The target is a YdhG-like domain-containing protein from Bacteroidota: MPSKKPANIDEYIADFPAETQALLEQMRATIKNAVPDAHETISYGMPAFKLNSVSIWFAAYKKHIGLYPMYGMDKFKDEMEQYRGKGTKDTLQFTYDKPLPLELIAKIVKYKMEKGQS

The starting design is a 72-residue minibinder: DEEEDDEEFDDEALSLLLAIDEYVAEKGVKNISKKTLKKFLKIKKKLAKSGSPMVKEIAEEMLERLIKLISQ

A model of the two together, with the target as the first chain:
Amino acid sequence: MPSKKPANIDEYIADFPAETQALLEQMRATIKNAVPDAHETISYGMPAFKLNSVSIWFAAYKKHIGLYPMYGMDKFKDEMEQYRGKGTKDTLQFTYDKPLPLELIAKIVKYKMEKGQS
Amino acid sequence: DEEEDDEEFDDEALSLLLAIDEYVAEKGVKNISKKTLKKFLKIKKKLAKSGSPMVKEIAEEMLERLIKLISQ
Repeated sequence: MPSKKPANIDEYIADFPAETQALLEQMRATIKNAVPDAHETISYGMPAFKLNSVSIWFAAYKKHIGLYPMYGMDKFKDEMEQYRGKGTKDTLQFTYDKPLPLELIAKIVKYKMEKGQS
Repeated sequence: DEEEDDEEFDDEALSLLLAIDEYVAEKGVKNISKKTLKKFLKIKKKLAKSGSPMVKEIAEEMLERLIKLISQ
């Protein structure tokens, strides 16, 4: 882990193992393509995409990548269930033993950013 | 496994902190009851003392921001 806060997502990603870097770049690219108007930044020391008052964060841990916050996503309840953390219903966890569900992530992120604008 | 438990604690803490932060931004601090704001402050303060160094740092930053918003 770096000893200081990253200034941008490139710096955040650079401090992880190569396999994790690839997954983080996939997450980053998927969000960017799904919501091209969102601003890419570092917020609270983590990668974030922001549009209006809506924010989405992702972060890498030892065993998974987390996507936050994911409340109010009833439309995707069945598709999201396999990725929910046990302690909360507003987090998605993507373990490294499976490929990222990029099409699902794109739909979820797009829906959240569009719904948050109303 | 202890590693799995630590990561679940961090995810639970992060999701709670970020959800509170987004709720406050969406509603506006003036539209949130004093009782609810005190509850948010207690949660952020508790998490600032527990959890991983990352969770602690985030909780401290969010706590400072919330206090400023309430003071305005």

The site centres on target strands bearing M46, W57, Y61, H64 and Y68, bordered by loops with Y44, Y71 and several lysines. The binder lays helix 1 across this surface, with leucines in the middle and acidic residues toward either end, while helix 3 meets target Y44, Y61 and K5. All structures and binding effects described here are computed rather than measured.

Q: What does D21G, in binder helix 1, do to the starting design?

A: Predicted affinity falls. Binder D21 rests against target Y44 and hydrogen-bonds to it, whereas the glycine variant cannot be placed reliably on the target. Losing that bond and loosening the helix may both contribute. D21 stays.

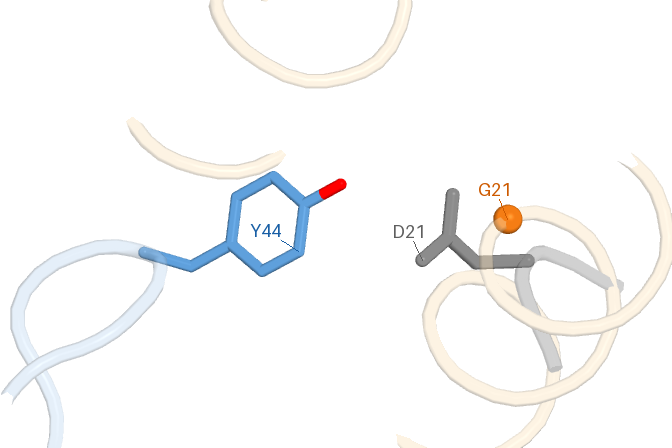
D21G beside target Y44, with the old side chain in gray, the new residue in orange and the target in blue. Dashes in these pictures mark polar contacts in a single prediction; the text goes by what most predictions agree on, which may be fewer bonds.

Q: How do L14Y and E22N fare together in helix 1?

A: The modelled interaction is about as strong as before. Binder Y14 keeps the leucine's contacts with target M46 and Y68 and adds Y61. Binder N22 still bonds to the backbone of target S55, but gives up the hydrogen bond to Y71 and the salt bridge to K112. Gains and losses may cancel, and neither mutation is kept.

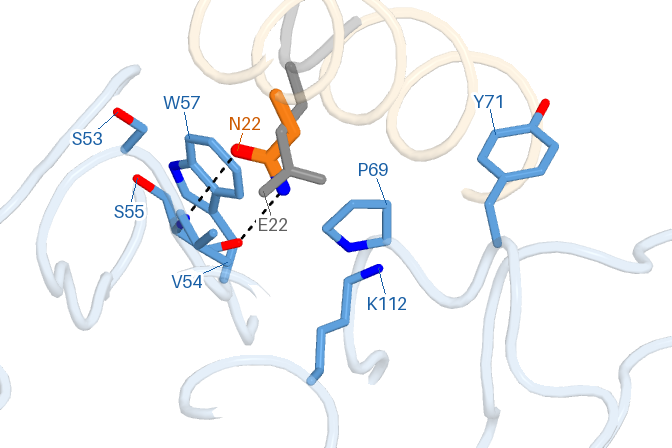
E22N near target S55, Y71 and K112.

Q: What follows from E8N, earlier in the same helix?

A: Predicted affinity rises. Binder E8 only grazes target K86 and Q93. The shorter, neutral asparagine nestles against target G85 and T88 and hydrogen-bonds to Q93 and the K86 backbone. An amide can donate as well as accept hydrogen bonds, which probably suits this loop. Although binder S15 loses its bond to target T91, this becomes the best design so far.

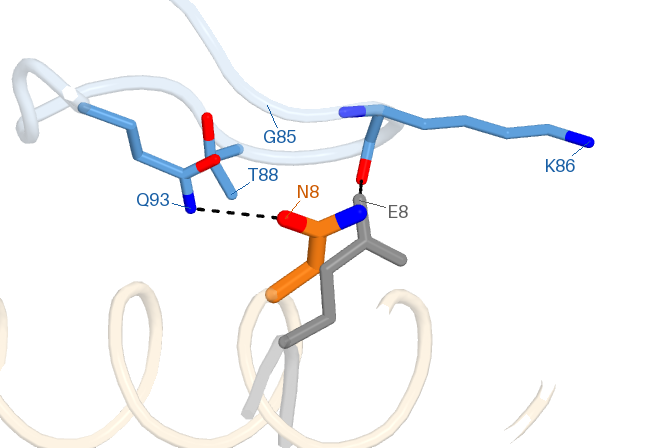
E8N with target G85, K86, T88 and Q93.

Q: With N8 in place, what about A25T in helix 1?

A: The prediction is essentially unchanged. Threonine leans on target S53, which alanine scarcely reaches, but extra contact at this edge of the site seems to be worth little. The binder keeps A25.

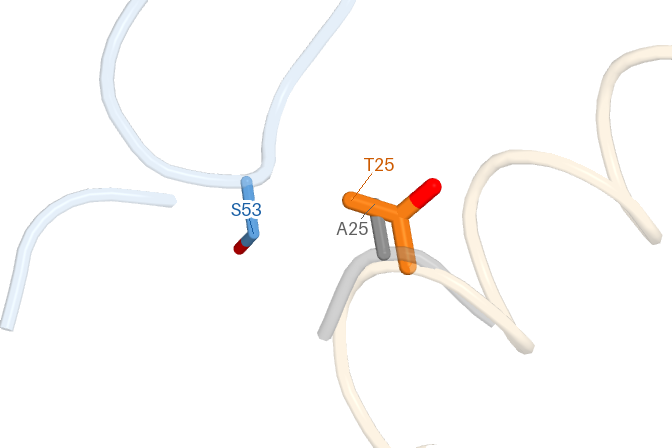
A25T beside target S53.

Q: And E3Y, near the start of helix 1?

A: Predicted affinity holds level. Binder E3 forms salt bridges with target K62 and K63, while tyrosine simply lies against K63. Elsewhere, binder D11 gains a backbone hydrogen bond with target T91. The salt bridges appear replaceable, as exposed charge pairs often are, but the mutation is not carried forward.

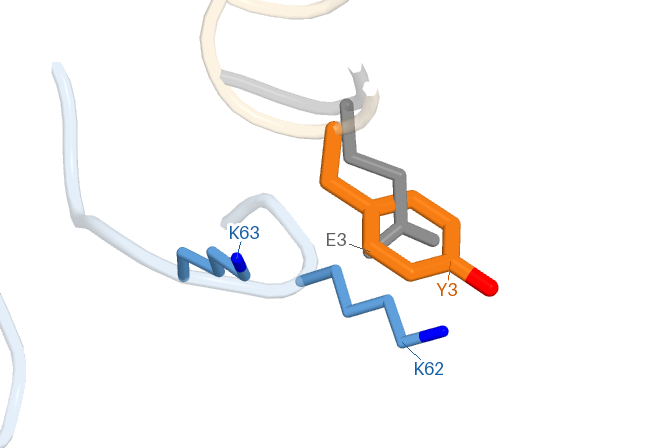
E3Y with target K62 and K63.

Q: What happens one helical turn along, with E7Y?

A: There is no clear predicted gain or loss. Binder E7 hydrogen-bonds to target H64 and the backbone of K62 and K63. Tyrosine lacks those bonds but sits against target Y61, K62 and H64, so its broad ring may compensate. E7 is retained.

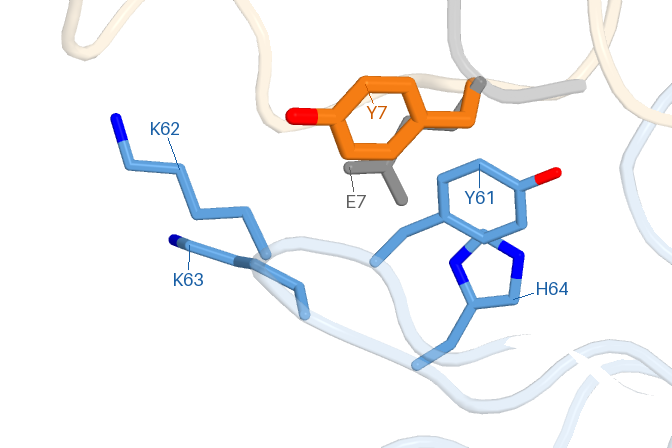
E7Y among target Y61, K62, K63 and H64.

Q: How does the design respond to D10L in helix 1?

A: The modelled interface deteriorates sharply. Binder D10 only brushes target Y61, yet with leucine no dependable complex emerges. The contacts do not explain so large an effect. The aspartate stays.

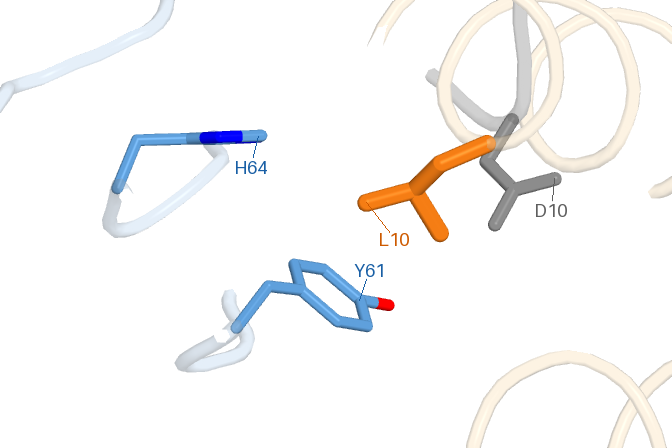
D10L near target Y61 and H64.

Q: Suppose helix 1 takes two arginines, D11R and A19R?

A: The result is a poorer predicted binder. Binder D11 hydrogen-bonds to target H64, Y68 and Q93, whereas R11 merely rests on Y61, and nearby binder E7 loses its bonds to the target backbone. Binder R19 extends the alanine's contact with target Y71 to P69 and D90, forming a salt bridge with the latter. The broken polar network is the likelier cause, though this step cannot separate the mutations. Both are dropped.

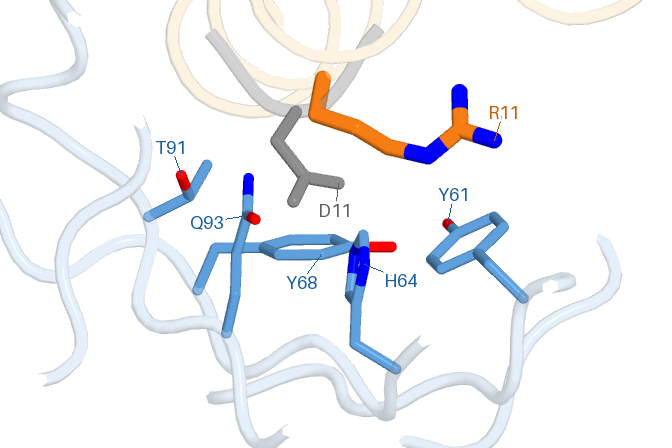
D11R with target Y61, H64, Y68, T91 and Q93.

Q: What if E7G removes a helix 1 side chain altogether?

A: The modelled interaction gets weaker. The glutamate's bonds to target K62, K63 and H64 vanish, leaving only faint contact with Y61 and H64, and binder N8 slips away from target G85. Since tyrosine is tolerated without those bonds, lost bulk or glycine's flexibility is a more plausible explanation. E7 remains.

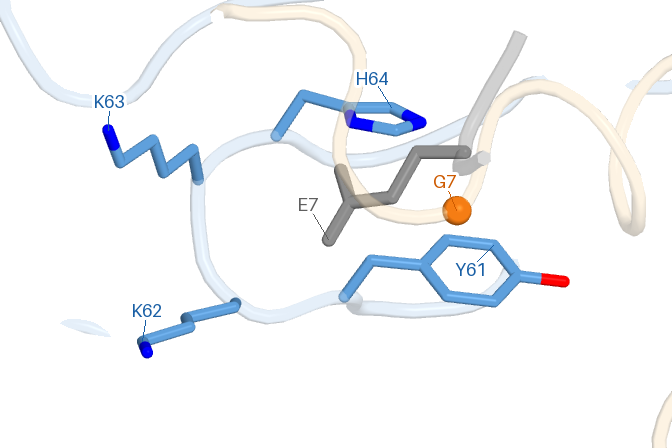
E7G beside target Y61, K62, K63 and H64.

Q: Where does D21Y, in helix 1, lead?

A: To a large predicted loss. The aspartate's hydrogen bond to target Y44 gives way to a model too uncertain to read. With glycine also unfavorable here, the position may need a compact polar group, and a bulky ring may be hard to accommodate. The mutation is discarded.

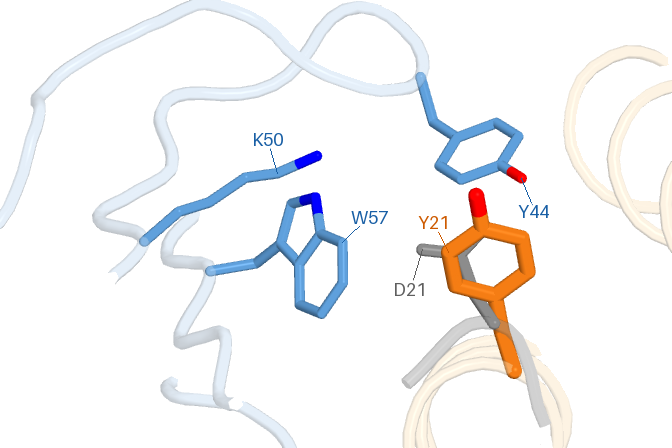
D21Y near target Y44, K50 and W57.

Q: What comes of two valines in helix 1, L14V and A19V?

A: Predicted affinity falls. Binder position 14 still touches target M46 and Y68, and position 19 still touches Y71. However, binder N8 and E22 lose their bonds to the backbone of target K86 and S55, respectively. Valine branches close to the main chain and may alter how the helix sits, though either mutation could be responsible. Neither is adopted.

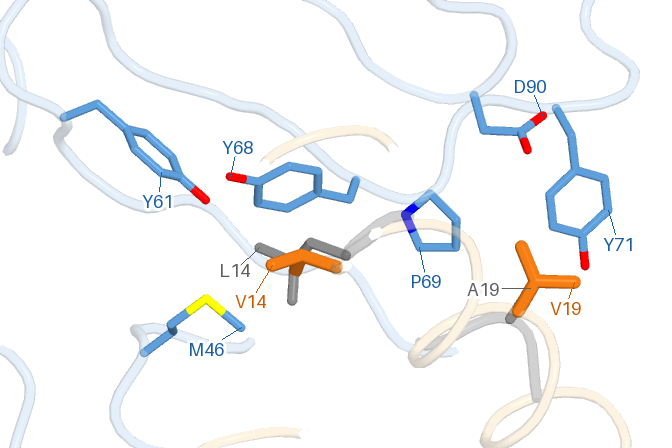
L14V and A19V with target M46, Y68, Y71 and their neighbors.

Q: How about pairing D10E with E22F in helix 1?

A: The modelled interaction gets much weaker, and the binder's placement becomes uncertain. Binder E22 bonds to target S55 and Y71 and pairs with K112, which phenylalanine cannot do. Yet the design carrying N22 held level with only the S55 bond among these, and D10, for all its slight contact with target Y61, has already proved sensitive. Either mutation could be the cause, and both are set aside.

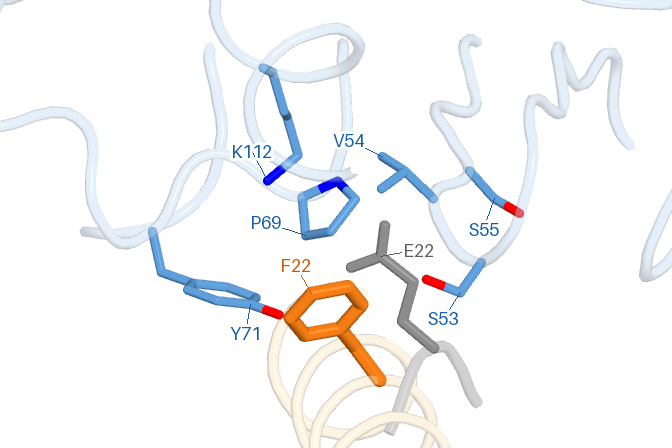
E22F near target V54, S55, Y71 and K112.

Q: What is the effect of E12I in helix 1?

A: The modelled interface deteriorates. Binder E12 skims target G87 and T91, while isoleucine settles against T88. Meanwhile binder N8 loses touch with target G85, and binder E22 loses its bond to the target S55 backbone. The new contact may come at the expense of the fit along the helix, so E12 stays.

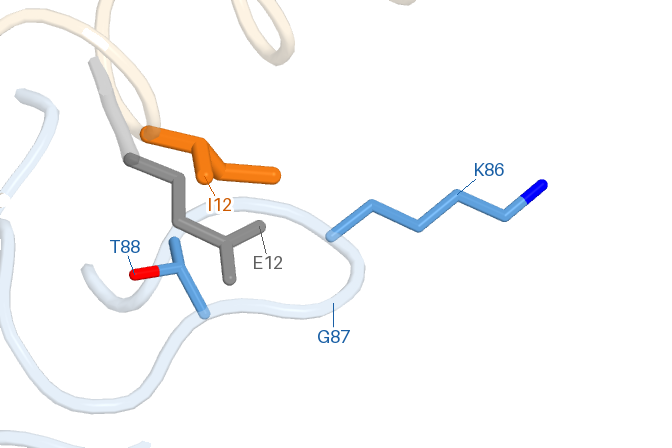
E12I beside target K86, G87 and T88.

Q: What do E7L in helix 1 and V55I in helix 3 do together?

A: Predicted affinity stays about where it was. Binder L7 loses the glutamate's hydrogen bonds and hardly reaches target H64, while I55 gives up the valine's marginal contact with target Y61. New contacts from binder D11, E12 and S15 to target T91, D90 and P69, respectively, may compensate. Leucine also favors a helix, which could distinguish it from glycine at position 7. Neither mutation is kept.

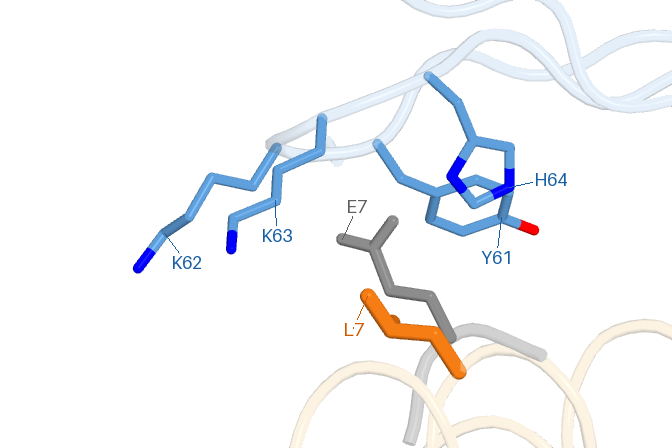
E7L with target Y61, K62, K63 and H64.

Q: And N8Q in helix 1 with V55W in helix 3?

A: This is a far poorer predicted binder, with no trustworthy arrangement on the target. Glutamine may be too long to reproduce the bonds from binder N8 to target K86 and Q93. Tryptophan, replacing a valine that only grazes target Y61, may crowd its surroundings. The step does not tell these possibilities apart, and the best design so far stands.

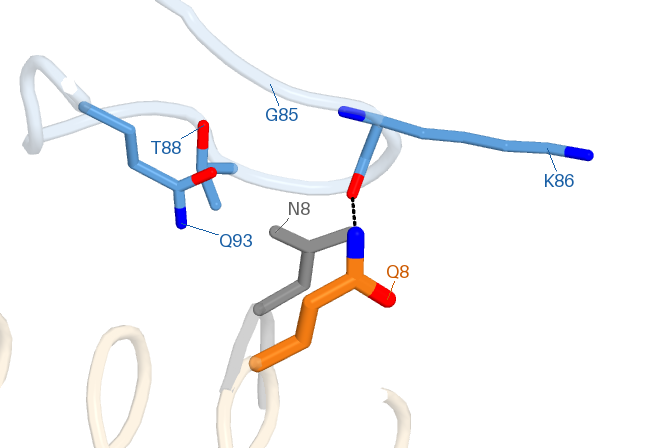
N8Q among target G85, K86, T88 and Q93.

Q: What results from A19M in helix 1 with M62A in helix 3?

A: Predicted affinity rises greatly. Where binder A19 touches only target Y71, the long, flexible methionine spans P69, Y71 and D90. Binder A62 still meets target Y44, as M62 did. Binder R65 gains a hydrogen bond to target S43, and binder D11 and S15 gain bonds with target T91, although binder L18 loses contact with target M46. Filling space at position 19 while trimming bulk at 62 may seat the helices better, but neither mutation can be credited alone. Both are kept.

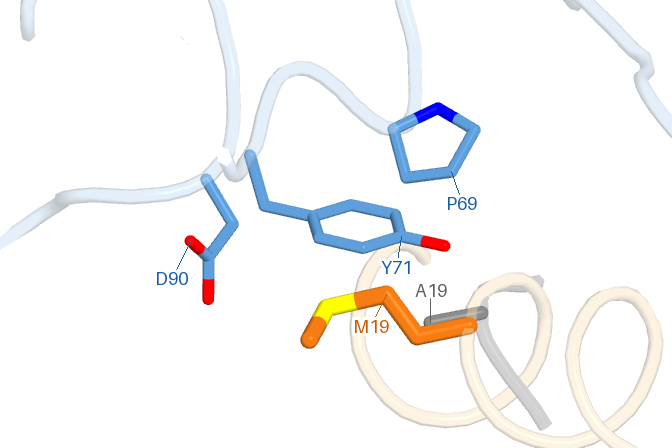
A19M with target P69, Y71 and D90.

The best design overall carries E8N, A19M and M62A, and is a far better predicted binder than the start: DEEEDDENFDDEALSLLLMIDEYVAEKGVKNISKKTLKKFLKIKKKLAKSGSPMVKEIAEEALERLIKLISQ

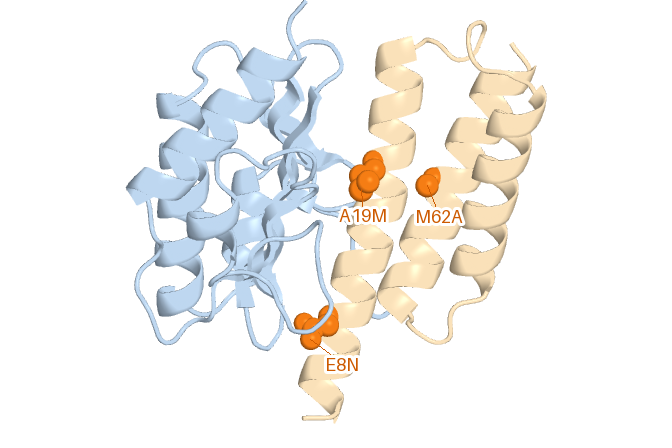
The whole final complex, with the target in pale blue, the binder in pale orange and the side chains changed by E8N, A19M and M62A as orange spheres.

So what does this target want from a binder? The predictions favor a helix with a nonpolar middle: binder L14 against target M46 and Y68, and binder L18 against target Y44, W57, Y68 and P69. They also favor a long nonpolar side chain at binder position 19, reaching target P69 and Y71, together with a small one at 62, where helix 3 covers target Y44.

Around that middle, they favor compact polar groups: binder N8 for target K86 and Q93, binder D11 for target H64, Y68 and Q93, and binder D21 for target Y44. Binder E12 and E22 add further polar links, while positions 3, 7 and 25 allow some variety.

The predictions argue against glycine at binder position 7, glycine or tyrosine at 21, leucine at 10 and isoleucine at 12. Arginines at 11 and 19, valines at 14 and 19, D10E with E22F, and N8Q with V55W are disfavored as pairs. Binder D10 is worth preserving even though it makes little contact with the target.